The starting design is an antibody Fv, a VH and VL pair, posed against a YdaS family helix-turn-helix protein from Laribacter hongkongensis. Every structure and every binding outcome here is computed; none is measured in the laboratory. Residues are numbered sequentially along each chain.

Target sequence: MTLAEYFKKHRGRRVPMAKAMGIDPVYLSQMSCGSKPVPVHRALQIADLTQGEVSVSELRSDLSWLEVKVDFAQAAGHTPRRSLPVAD

Starting design: VH: QVQLVQSGGEVKKPGASVKVSCKASGYTFTKYYMSWVRQAPGQGLEWMGWIIPSNGNTNYEQKFQGRVTMTTDTSTGTAYMELRSLTSDDTAVYYCARGPNANVPPGYVQRFDVWGQGTTVTVSS VL: DIQLTQSPDSLAVSLGERATINCKSSQSLLLSSDGSGFLAWYQQKPGQPPKLLIYWASTRQSGVPDRFSGSGSGTDFTLTISSLQAEDVAVYYCQQYFGGPVTFGGGTKVDIK

Predicted complex (target, then binder):
Amino acid sequence: MTLAEYFKKHRGRRVPMAKAMGIDPVYLSQMSCGSKPVPVHRALQIADLTQGEVSVSELRSDLSWLEVKVDFAQAAGHTPRRSLPVAD
Amino acid sequence: QVQLVQSGGEVKKPGASVKVSCKASGYTFTKYYMSWVRQAPGQGLEWMGWIIPSNGNTNYEQKFQGRVTMTTDTSTGTAYMELRSLTSDDTAVYYCARGPNANVPPGYVQRFDVWGQGTTVTVSS
Amino acid sequence: DIQLTQSPDSLAVSLGERATINCKSSQSLLLSSDGSGFLAWYQQKPGQPPKLLIYWASTRQSGVPDRFSGSGSGTDFTLTISSLQAEDVAVYYCQQYFGGPVTFGGGTKVDIK
Repeated sequence: MTLAEYFKKHRGRRVPMAKAMGIDPVYLSQMSCGSKPVPVHRALQIADLTQGEVSVSELRSDLSWLEVKVDFAQAAGHTPRRSLPVAD
Repeated sequence: QVQLVQSGGEVKKPGASVKVSCKASGYTFTKYYMSWVRQAPGQGLEWMGWIIPSNGNTNYEQKFQGRVTMTTDTSTGTAYMELRSLTSDDTAVYYCARGPNANVPPGYVQRFDVWGQGTTVTVSS
Repeated sequence: DIQLTQSPDSLAVSLGERATINCKSSQSLLLSSDGSGFLAWYQQKPGQPPKLLIYWASTRQSGVPDRFSGSGSGTDFTLTISSLQAEDVAVYYCQQYFGGPVTFGGGTKVDIK
């Protein structure tokens, strides 16, 4: 489901999630409504905190698993590594 | 409610193999990664690898590559870890541990919220 | 591989006092300057499996008492038990899931003084 649908289904989880993520609830709302992009590390965190109800592919539909690996490496300030774990 | 139950302890000789089972209950087995973690007596925790039960894909820690095989039986909700060519250094408690939801990209967010009770494997001559 | 160094190796704390456990990473566990740390904390009592306490550096797992808190960022992380209780006697491990193989800290034994 989308992040917006998740918050409609689970009333009152937005503020606790923002606290768990260490971000402003306004920023989380902006990512939810699409007014701000979702960085790959935030997509990973949201997918984990929602126990997979919101997937990384829903937050970053522009990315395949290979592109997630590249974005992760670039956000970490590294060239993409061959040794990063990949299931497929 | 959510539970991982492992097979009983085993005593093995050097050069033998061991296969440990881990029966999952109380959740959808195919929706979560499963990892194996071991702990030698008086030592810390050592990650061995993960498996995705829905497709059988694995990622083994380099130290165990070639000696370990992780499998699942999705009809029974059971994970297996086989370790071959045992030495005394393989004496440890072996845990299965549930990882993140499989909707998370492979190899990311590998933290473990449910653990089996552990299986003691003793390798002695 | 990312190495985690815990300190102290052991500590003794009086009942009701604060226990502080440190975990230092060989490299940053932050993906960005505004990110959460890719770090978890586990409690292990003798003869028991580890139990997840904290993930994403500061997020408490469901059912974990609020006397347990995680903090820190980058390379330096802290688990705090604000008021130690008898059932908190255990070994505590940090664990990273930022990159490479999963690795754990060496553990910190917490005892009652």

In the modelled complex, both chains sit on a largely helical face of the target. From VH, the CDR-H3 loop does the work: Pro105, Tyr108 and Val109 pack on target Leu44 and its neighbours, Arg111 forms a salt bridge with target Asp48, and Asn101 and Asn103 hydrogen-bond to the target backbone at Gln51 and Gly52. From VL, CDR-L1 lies along target Val40, His41 and Arg42, while Trp56 and Thr59 of CDR-L2 reach target Asp48 and Ala20. This design is the first template. Each variant below is compared with the current template, which is replaced only when a variant is predicted to do better.

Asn57 of VH, in CDR-H2, only grazes target Asp88. Would N57E disrupt predicted binding to the target?
Result: No, predicted binding looks undisturbed, and the template stays. Glu57 has no steady contact with the target, the pose shifts, and VL Phe98 now packs on target Ala76. Probably the old side chain has too little hold for its loss to matter.

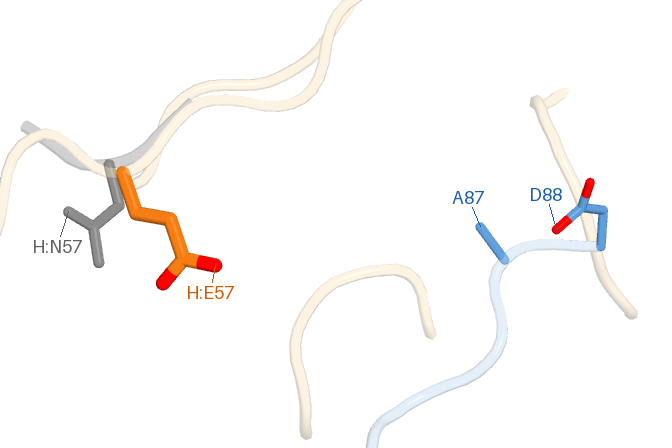
VH N57E in close-up, with the old side chain in gray, the new one in orange and target Ala87 and Asp88 in blue. Each close-up shows one of several predicted models, with close polar atoms joined by dashes; the text counts only contacts that most of the models share.

Ile52 of VH, also in CDR-H2, makes no steady contact. True or false: I52R would cost the binder some of its predicted binding.
Result: False; predicted binding is retained at about the same level, and the template stays. Arg52 forms a salt bridge with target Asp71, its opposite charge, but the pose shifts: VH Pro105 leaves target Trp65 and VH Tyr108 trades Phe72 for Val70. The gain and the losses may cancel out.

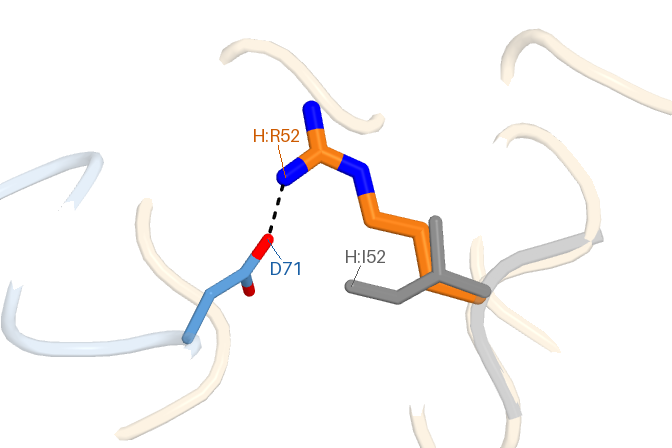
VH I52R beside target Asp71, with the old binder laid onto the new pose.

Ser36 of VL, in CDR-L1, hydrogen-bonds to target Gln45 and to the backbone of target Met21. Say whether S36P raises predicted binding.
Result: It does, so S36P is carried into the template. Pro36 gives up both hydrogen bonds and packs on target His41 and Gln45 instead, and VL Ser32 now packs on His41 too. One plausible reason is that proline is rigid and may steady the loop.

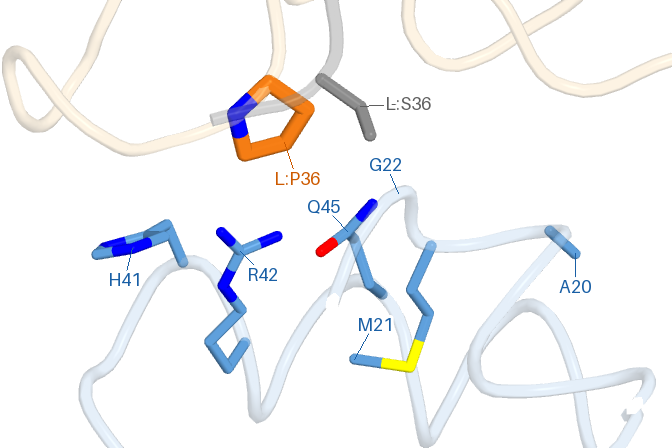
VL S36P in close-up, with target Ala20, Met21, Gly22, His41, Arg42 and Gln45.

Trp56 of VL, in CDR-L2, packs on target Leu44, Gln45 and Asp48 and hydrogen-bonds to Asp48. Would the W56H variant be a stronger or a weaker candidate for binding, as predicted?
Result: Much weaker, by prediction, and the template stays. The model no longer settles on a trustworthy placement, so there are no new contacts to read. Histidine is smaller than tryptophan and probably cannot cover the same surface.

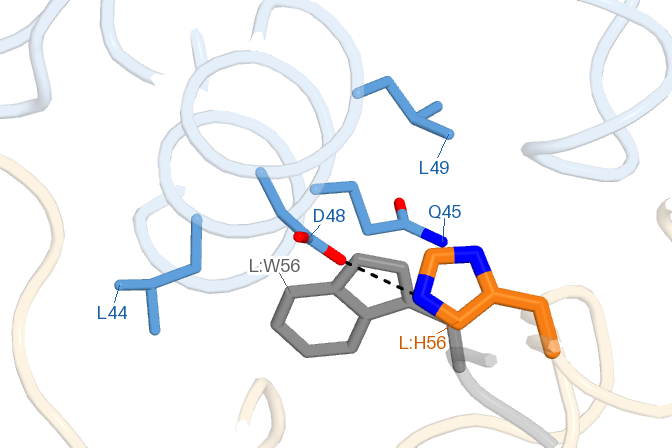
VL W56H in close-up, with target Leu44, Gln45, Asp48 and Leu49.

Phe38 of VL, in CDR-L1, packs on target Leu44 and Phe72. Would F38T disrupt predicted binding?
Result: No, predicted binding stays about level, and so does the template. Thr38 has no steady contact and VL Leu31 leaves target Val40, but VH Tyr108 packs on Leu44 and VL Asp34 bonds to target His41 and pairs with Arg42. These gains may make up for the missing ring.

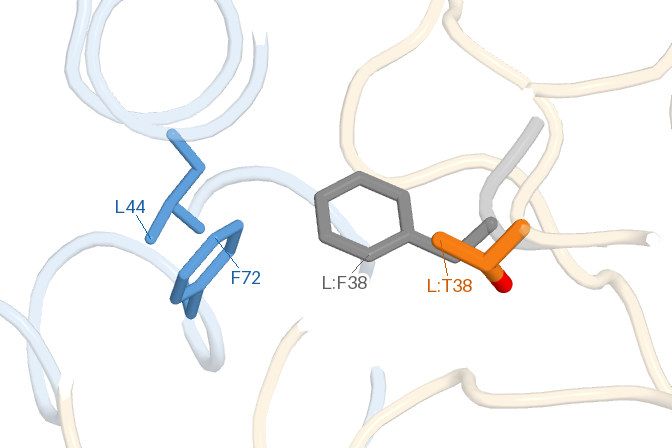
VL F38T in close-up, with target Leu44 and Phe72.

Two changes in CDR-L3 of VL come together: Y97F and P101I. Neither Tyr97 nor Pro101 has a steady contact. True or false: the pair would cost the binder some of its predicted binding.
Result: False; it gains predicted binding, and both changes join the template. Phe97 still touches nothing and Ile101 only brushes target Arg81. The new contacts are in VH, where Asn103 packs on target Gly52 and Pro106 on Val86 and Ala87. How the changes bring this about is not clear from the contacts, and the two cannot be told apart.

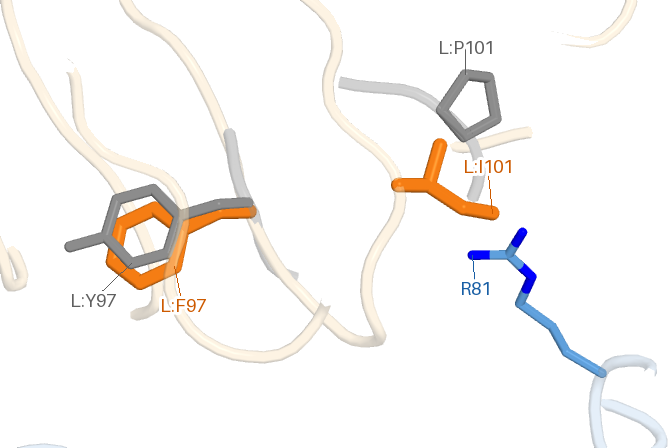
VL Y97F and P101I in close-up, with target Arg81.

In CDR-H3 of VH, Pro106 packs on target Val86 and Ala87, and Arg111 forms its salt bridge with target Asp48. Say whether P106S and R111S together raise predicted binding.
Result: They don't; they lower it by a large margin, and the template stays. Ser106 merely skims target Leu44 and Ser111 touches nothing steadily. The pose shifts, and VL Asp34 loses its salt bridge with target Arg42. Uncharged serine cannot pair with Asp48, which may be part of the cause, though the pair shares the blame.

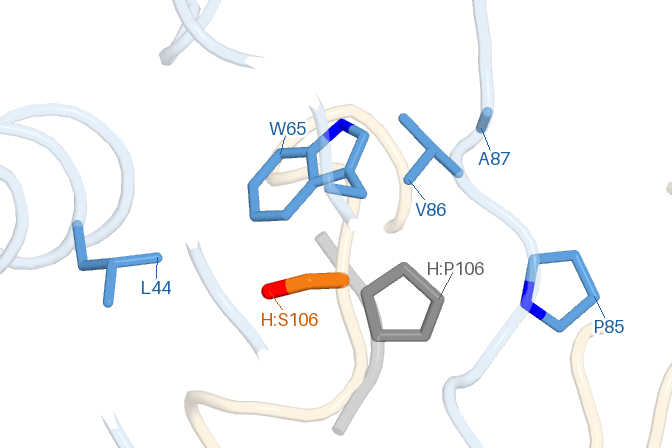
VH P106S in close-up, with target Leu44, Trp65, Pro85, Val86 and Ala87.

Next, P106D in VH is joined by W56R in VL. Pro106 packs on target Val86 and Ala87; Trp56 covers target Leu44, Gln45 and Asp48. Would this variant be a stronger or a weaker candidate, as predicted?
Result: Far weaker, it seems from the prediction, and the template stays. No reliable placement emerges for either new side chain. W56H alone fares as badly, so losing the broad tryptophan may be enough; what P106D adds is unknown.

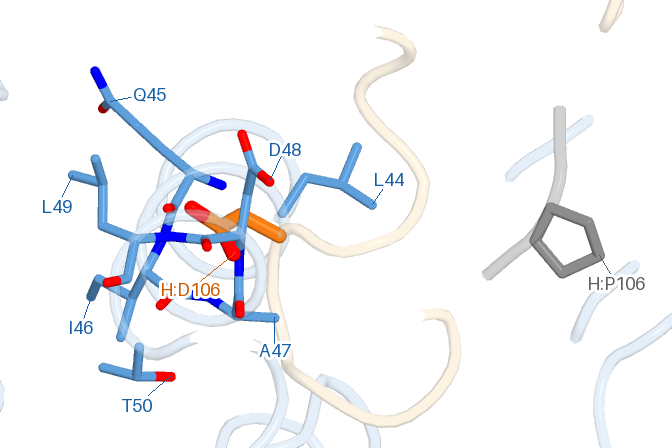
VH P106D laid onto the earlier design's pose, with target Leu44, Gln45, Ile46, Ala47, Asp48, Leu49 and Thr50.

Tyr108 of VH, in CDR-H3, packs on target Leu44, Trp65, Val68 and Phe72, while VL Ile101 brushes target Arg81. Would Y108D with I101L disrupt predicted binding?
Result: Yes, predicted binding is weakened, and the template stays. Asp108 gains a salt bridge with target Lys69 but keeps only Phe72 of the old packing; Leu101 touches Arg81 as lightly as before. VL Asp34 also loses its bonds to target His41 and Arg42. A small, charged side chain probably cannot replace tyrosine's nonpolar cover, though the changes are not tested apart.

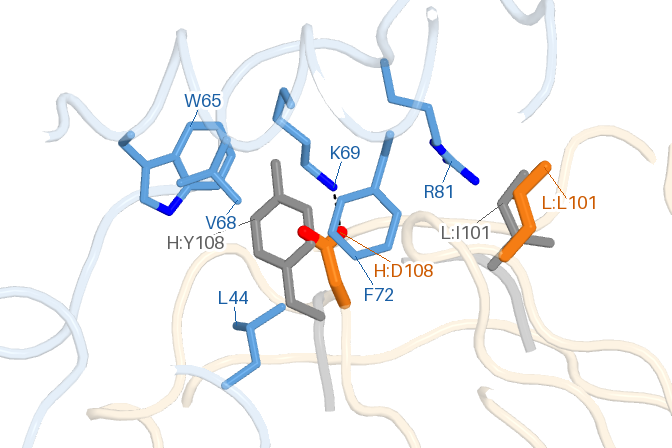
VH Y108D and VL I101L in close-up, with target Leu44, Trp65, Val68, Lys69, Phe72 and Arg81.

Pro36 of VL, now part of the template, packs on target His41 and Gln45. True or false: P36N would cost the binder some of its predicted binding.
Result: True, some predicted binding is lost, and Pro36 stays. Asn36 hydrogen-bonds to target Arg42 and Gln45, but VL Gly35 loses its backbone hydrogen bond to His41 and VH Asn101 leaves target Gly52. Asparagine is more flexible than proline, which may loosen the loop.

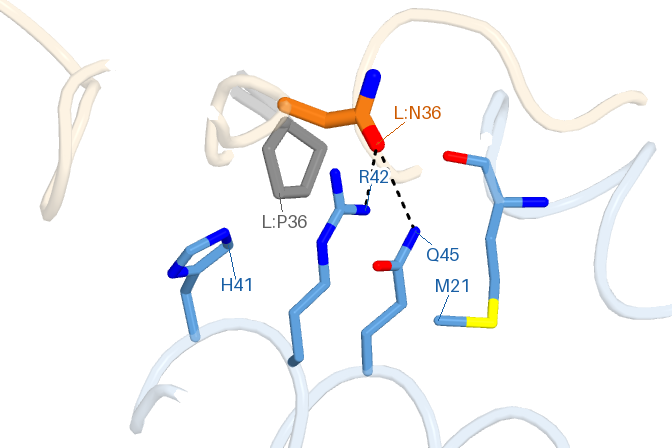
VL P36N in close-up, with target Met21, His41, Arg42 and Gln45.

Arg111 of VH pairs with target Asp48, and the backbone of VL Gly35 hydrogen-bonds to target His41. Say whether R111V and G35D together raise predicted binding.
Result: They don't; they lower it, and the template stays. Val111 has no steady contact. Asp35 packs on target Val40, hydrogen-bonds to its backbone and forms a salt bridge with target Arg60, all in a different pose. Uncharged valine leaves Asp48 without its partner, a likely but unisolated cause.

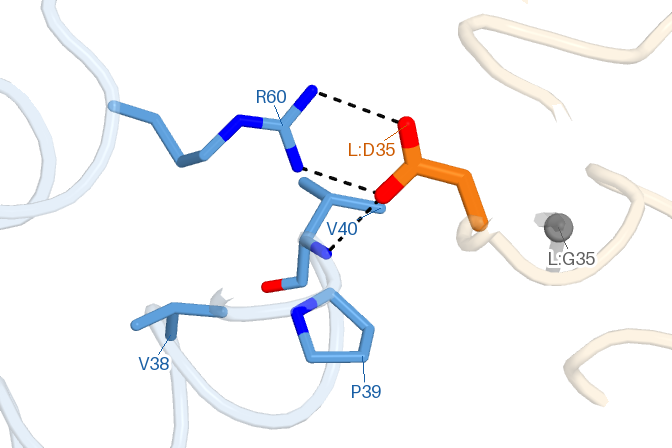
VL G35D in close-up, with the old binder laid onto the new pose and target Val38, Pro39, Val40 and Arg60 shown.

Ala102 of VH, in CDR-H3, lightly touches target Ala87. Would the A102D variant be a stronger or a weaker candidate, as predicted?
Result: Neither; the prediction makes it about equivalent, and the template stays. Asp102 forms a salt bridge and a backbone hydrogen bond with target Lys69. Yet the pose shifts, VH Trp50 leaves target Pro85, and VH Pro106 leaves Val86 and Ala87. The new charge pairing may only offset that lost packing.

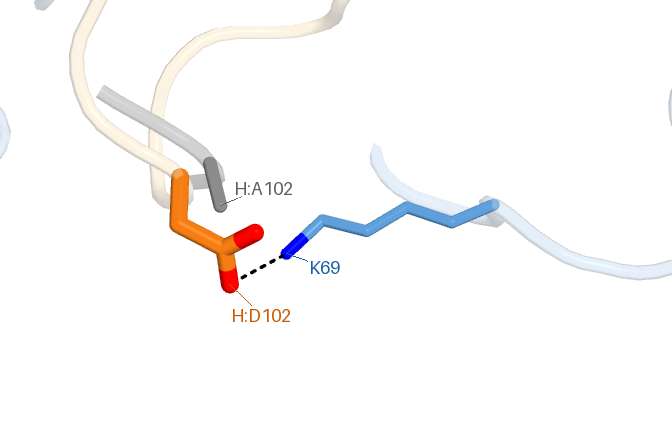
VH A102D beside target Lys69, with the old binder laid onto the new pose.

Thr59 of VL, in CDR-L2, packs on target Ala20 and hydrogen-bonds to its backbone. Would T59E disrupt predicted binding?
Result: Yes, predicted binding is badly disrupted, and the template stays. The model finds no dependable placement. Glutamate is larger than threonine and charged, so it may not fit this close contact.

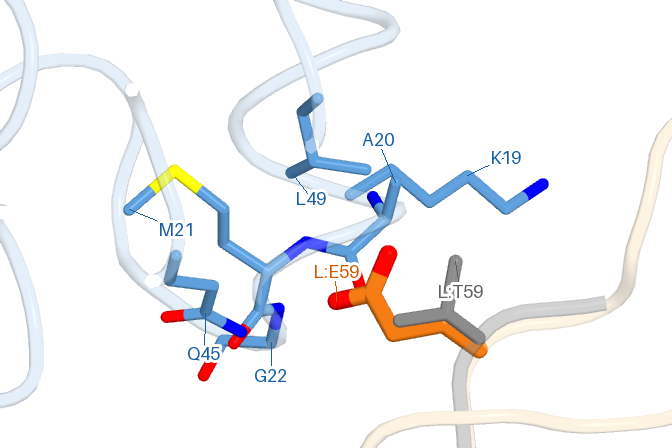
VL T59E laid onto the earlier design's pose, with target Lys19, Ala20, Met21, Gly22, Gln45 and Leu49.

Phe38 of VL packs on target Leu44 and Phe72; Gly99, in CDR-L3, grazes Phe72, Arg81 and Leu84. True or false: F38Q with G99D would cost the binder some of its predicted binding.
Result: True, predicted binding drops, and the template stays. Gln38 has no steady contact, and Asp99 brushes only Arg81. VH Tyr108 leaves Phe72, and VL Leu31 leaves Val40 and Asp71. Since F38T alone is predicted to be level, the missing ring may not be the whole story; the weakened packing nearby fits the decline.

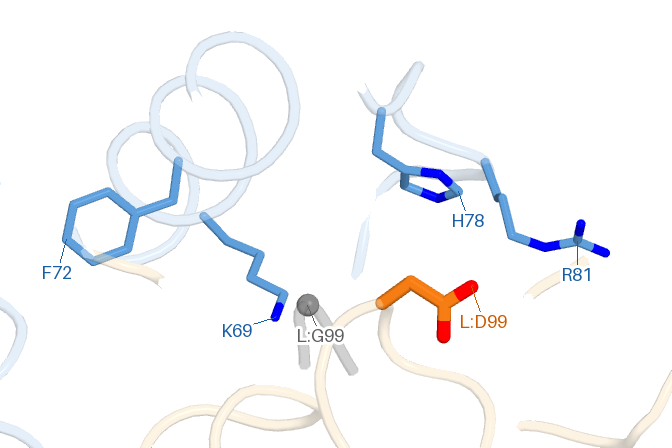
VL G99D in close-up, with target Lys69, Phe72, His78 and Arg81.

Leu31 of VL packs on target Val40, His41, Asp71 and Phe72, beside Phe38 on Leu44 and Phe72. Say whether L31H and F38W together raise predicted binding.
Result: They don't; they lower it, and the template stays. Trp38 keeps both of Phe38's contacts. His31 keeps His41 and Phe72 but swaps Val40 and Asp71 for Ala75, while VH Tyr108 leaves Trp65 and Val68. Histidine is more polar than leucine and may suit this packing less well, though the pair is not separated.

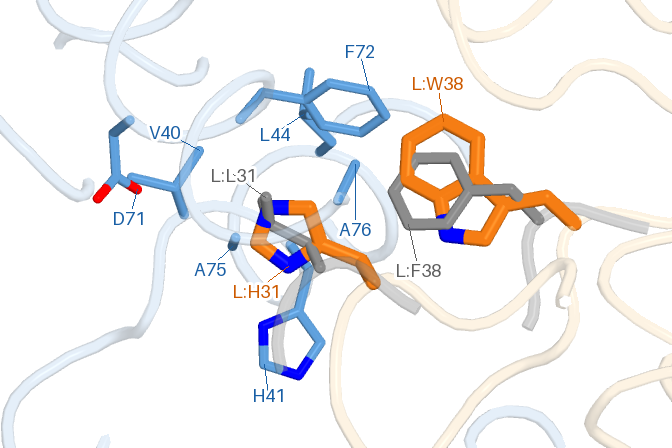
VL L31H and F38W in close-up, with target Val40, His41, Leu44, Asp71, Phe72, Ala75 and Ala76.

The best design overall is therefore the template carrying S36P, Y97F and P101I, all in VL. It is predicted to bind far better than the starting design, with a confidently modelled interface.

Final design: VH: QVQLVQSGGEVKKPGASVKVSCKASGYTFTKYYMSWVRQAPGQGLEWMGWIIPSNGNTNYEQKFQGRVTMTTDTSTGTAYMELRSLTSDDTAVYYCARGPNANVPPGYVQRFDVWGQGTTVTVSS VL: DIQLTQSPDSLAVSLGERATINCKSSQSLLLSSDGPGFLAWYQQKPGQPPKLLIYWASTRQSGVPDRFSGSGSGTDFTLTISSLQAEDVAVYYCQQFFGGIVTFGGGTKVDIK

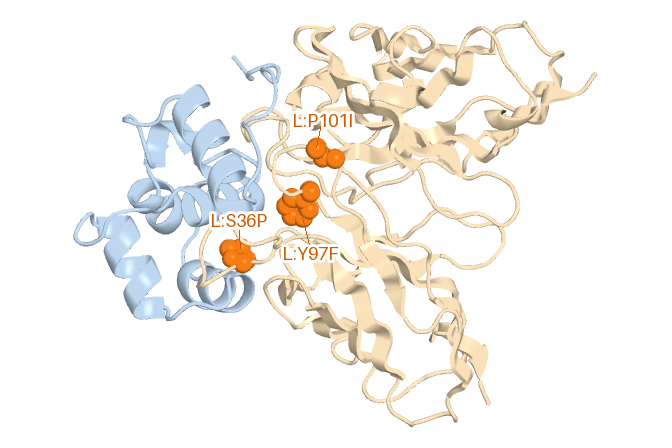
The whole final complex, with the target in pale blue, the binder in pale orange and the side chains that differ from the start as orange spheres.

What does this target want from a binder? The predictions favor a broad aromatic at VL 56, over target Leu44, Gln45 and Asp48; histidine alone fails there. They favor a small side chain such as threonine at VL 59, against Ala20, and warn against glutamate. At VL 36, proline is predicted to beat both serine and asparagine.

Other lessons are less certain because changes came together. Keeping a basic residue at VH 111, opposite Asp48, looks wise, as does a large aromatic at VH 108 over Leu44, Trp65, Val68 and Phe72. Leucine at VL 31 and proline at VH 106 are also sensible to keep. VL 38 is more forgiving: threonine alone is tolerated, though glutamine and tryptophan sit in weaker pairs. Finally, be wary of adding charge for its own sake: the new salt bridges at VH 52 and VH 102 bring no predicted gain, perhaps because packing is lost elsewhere.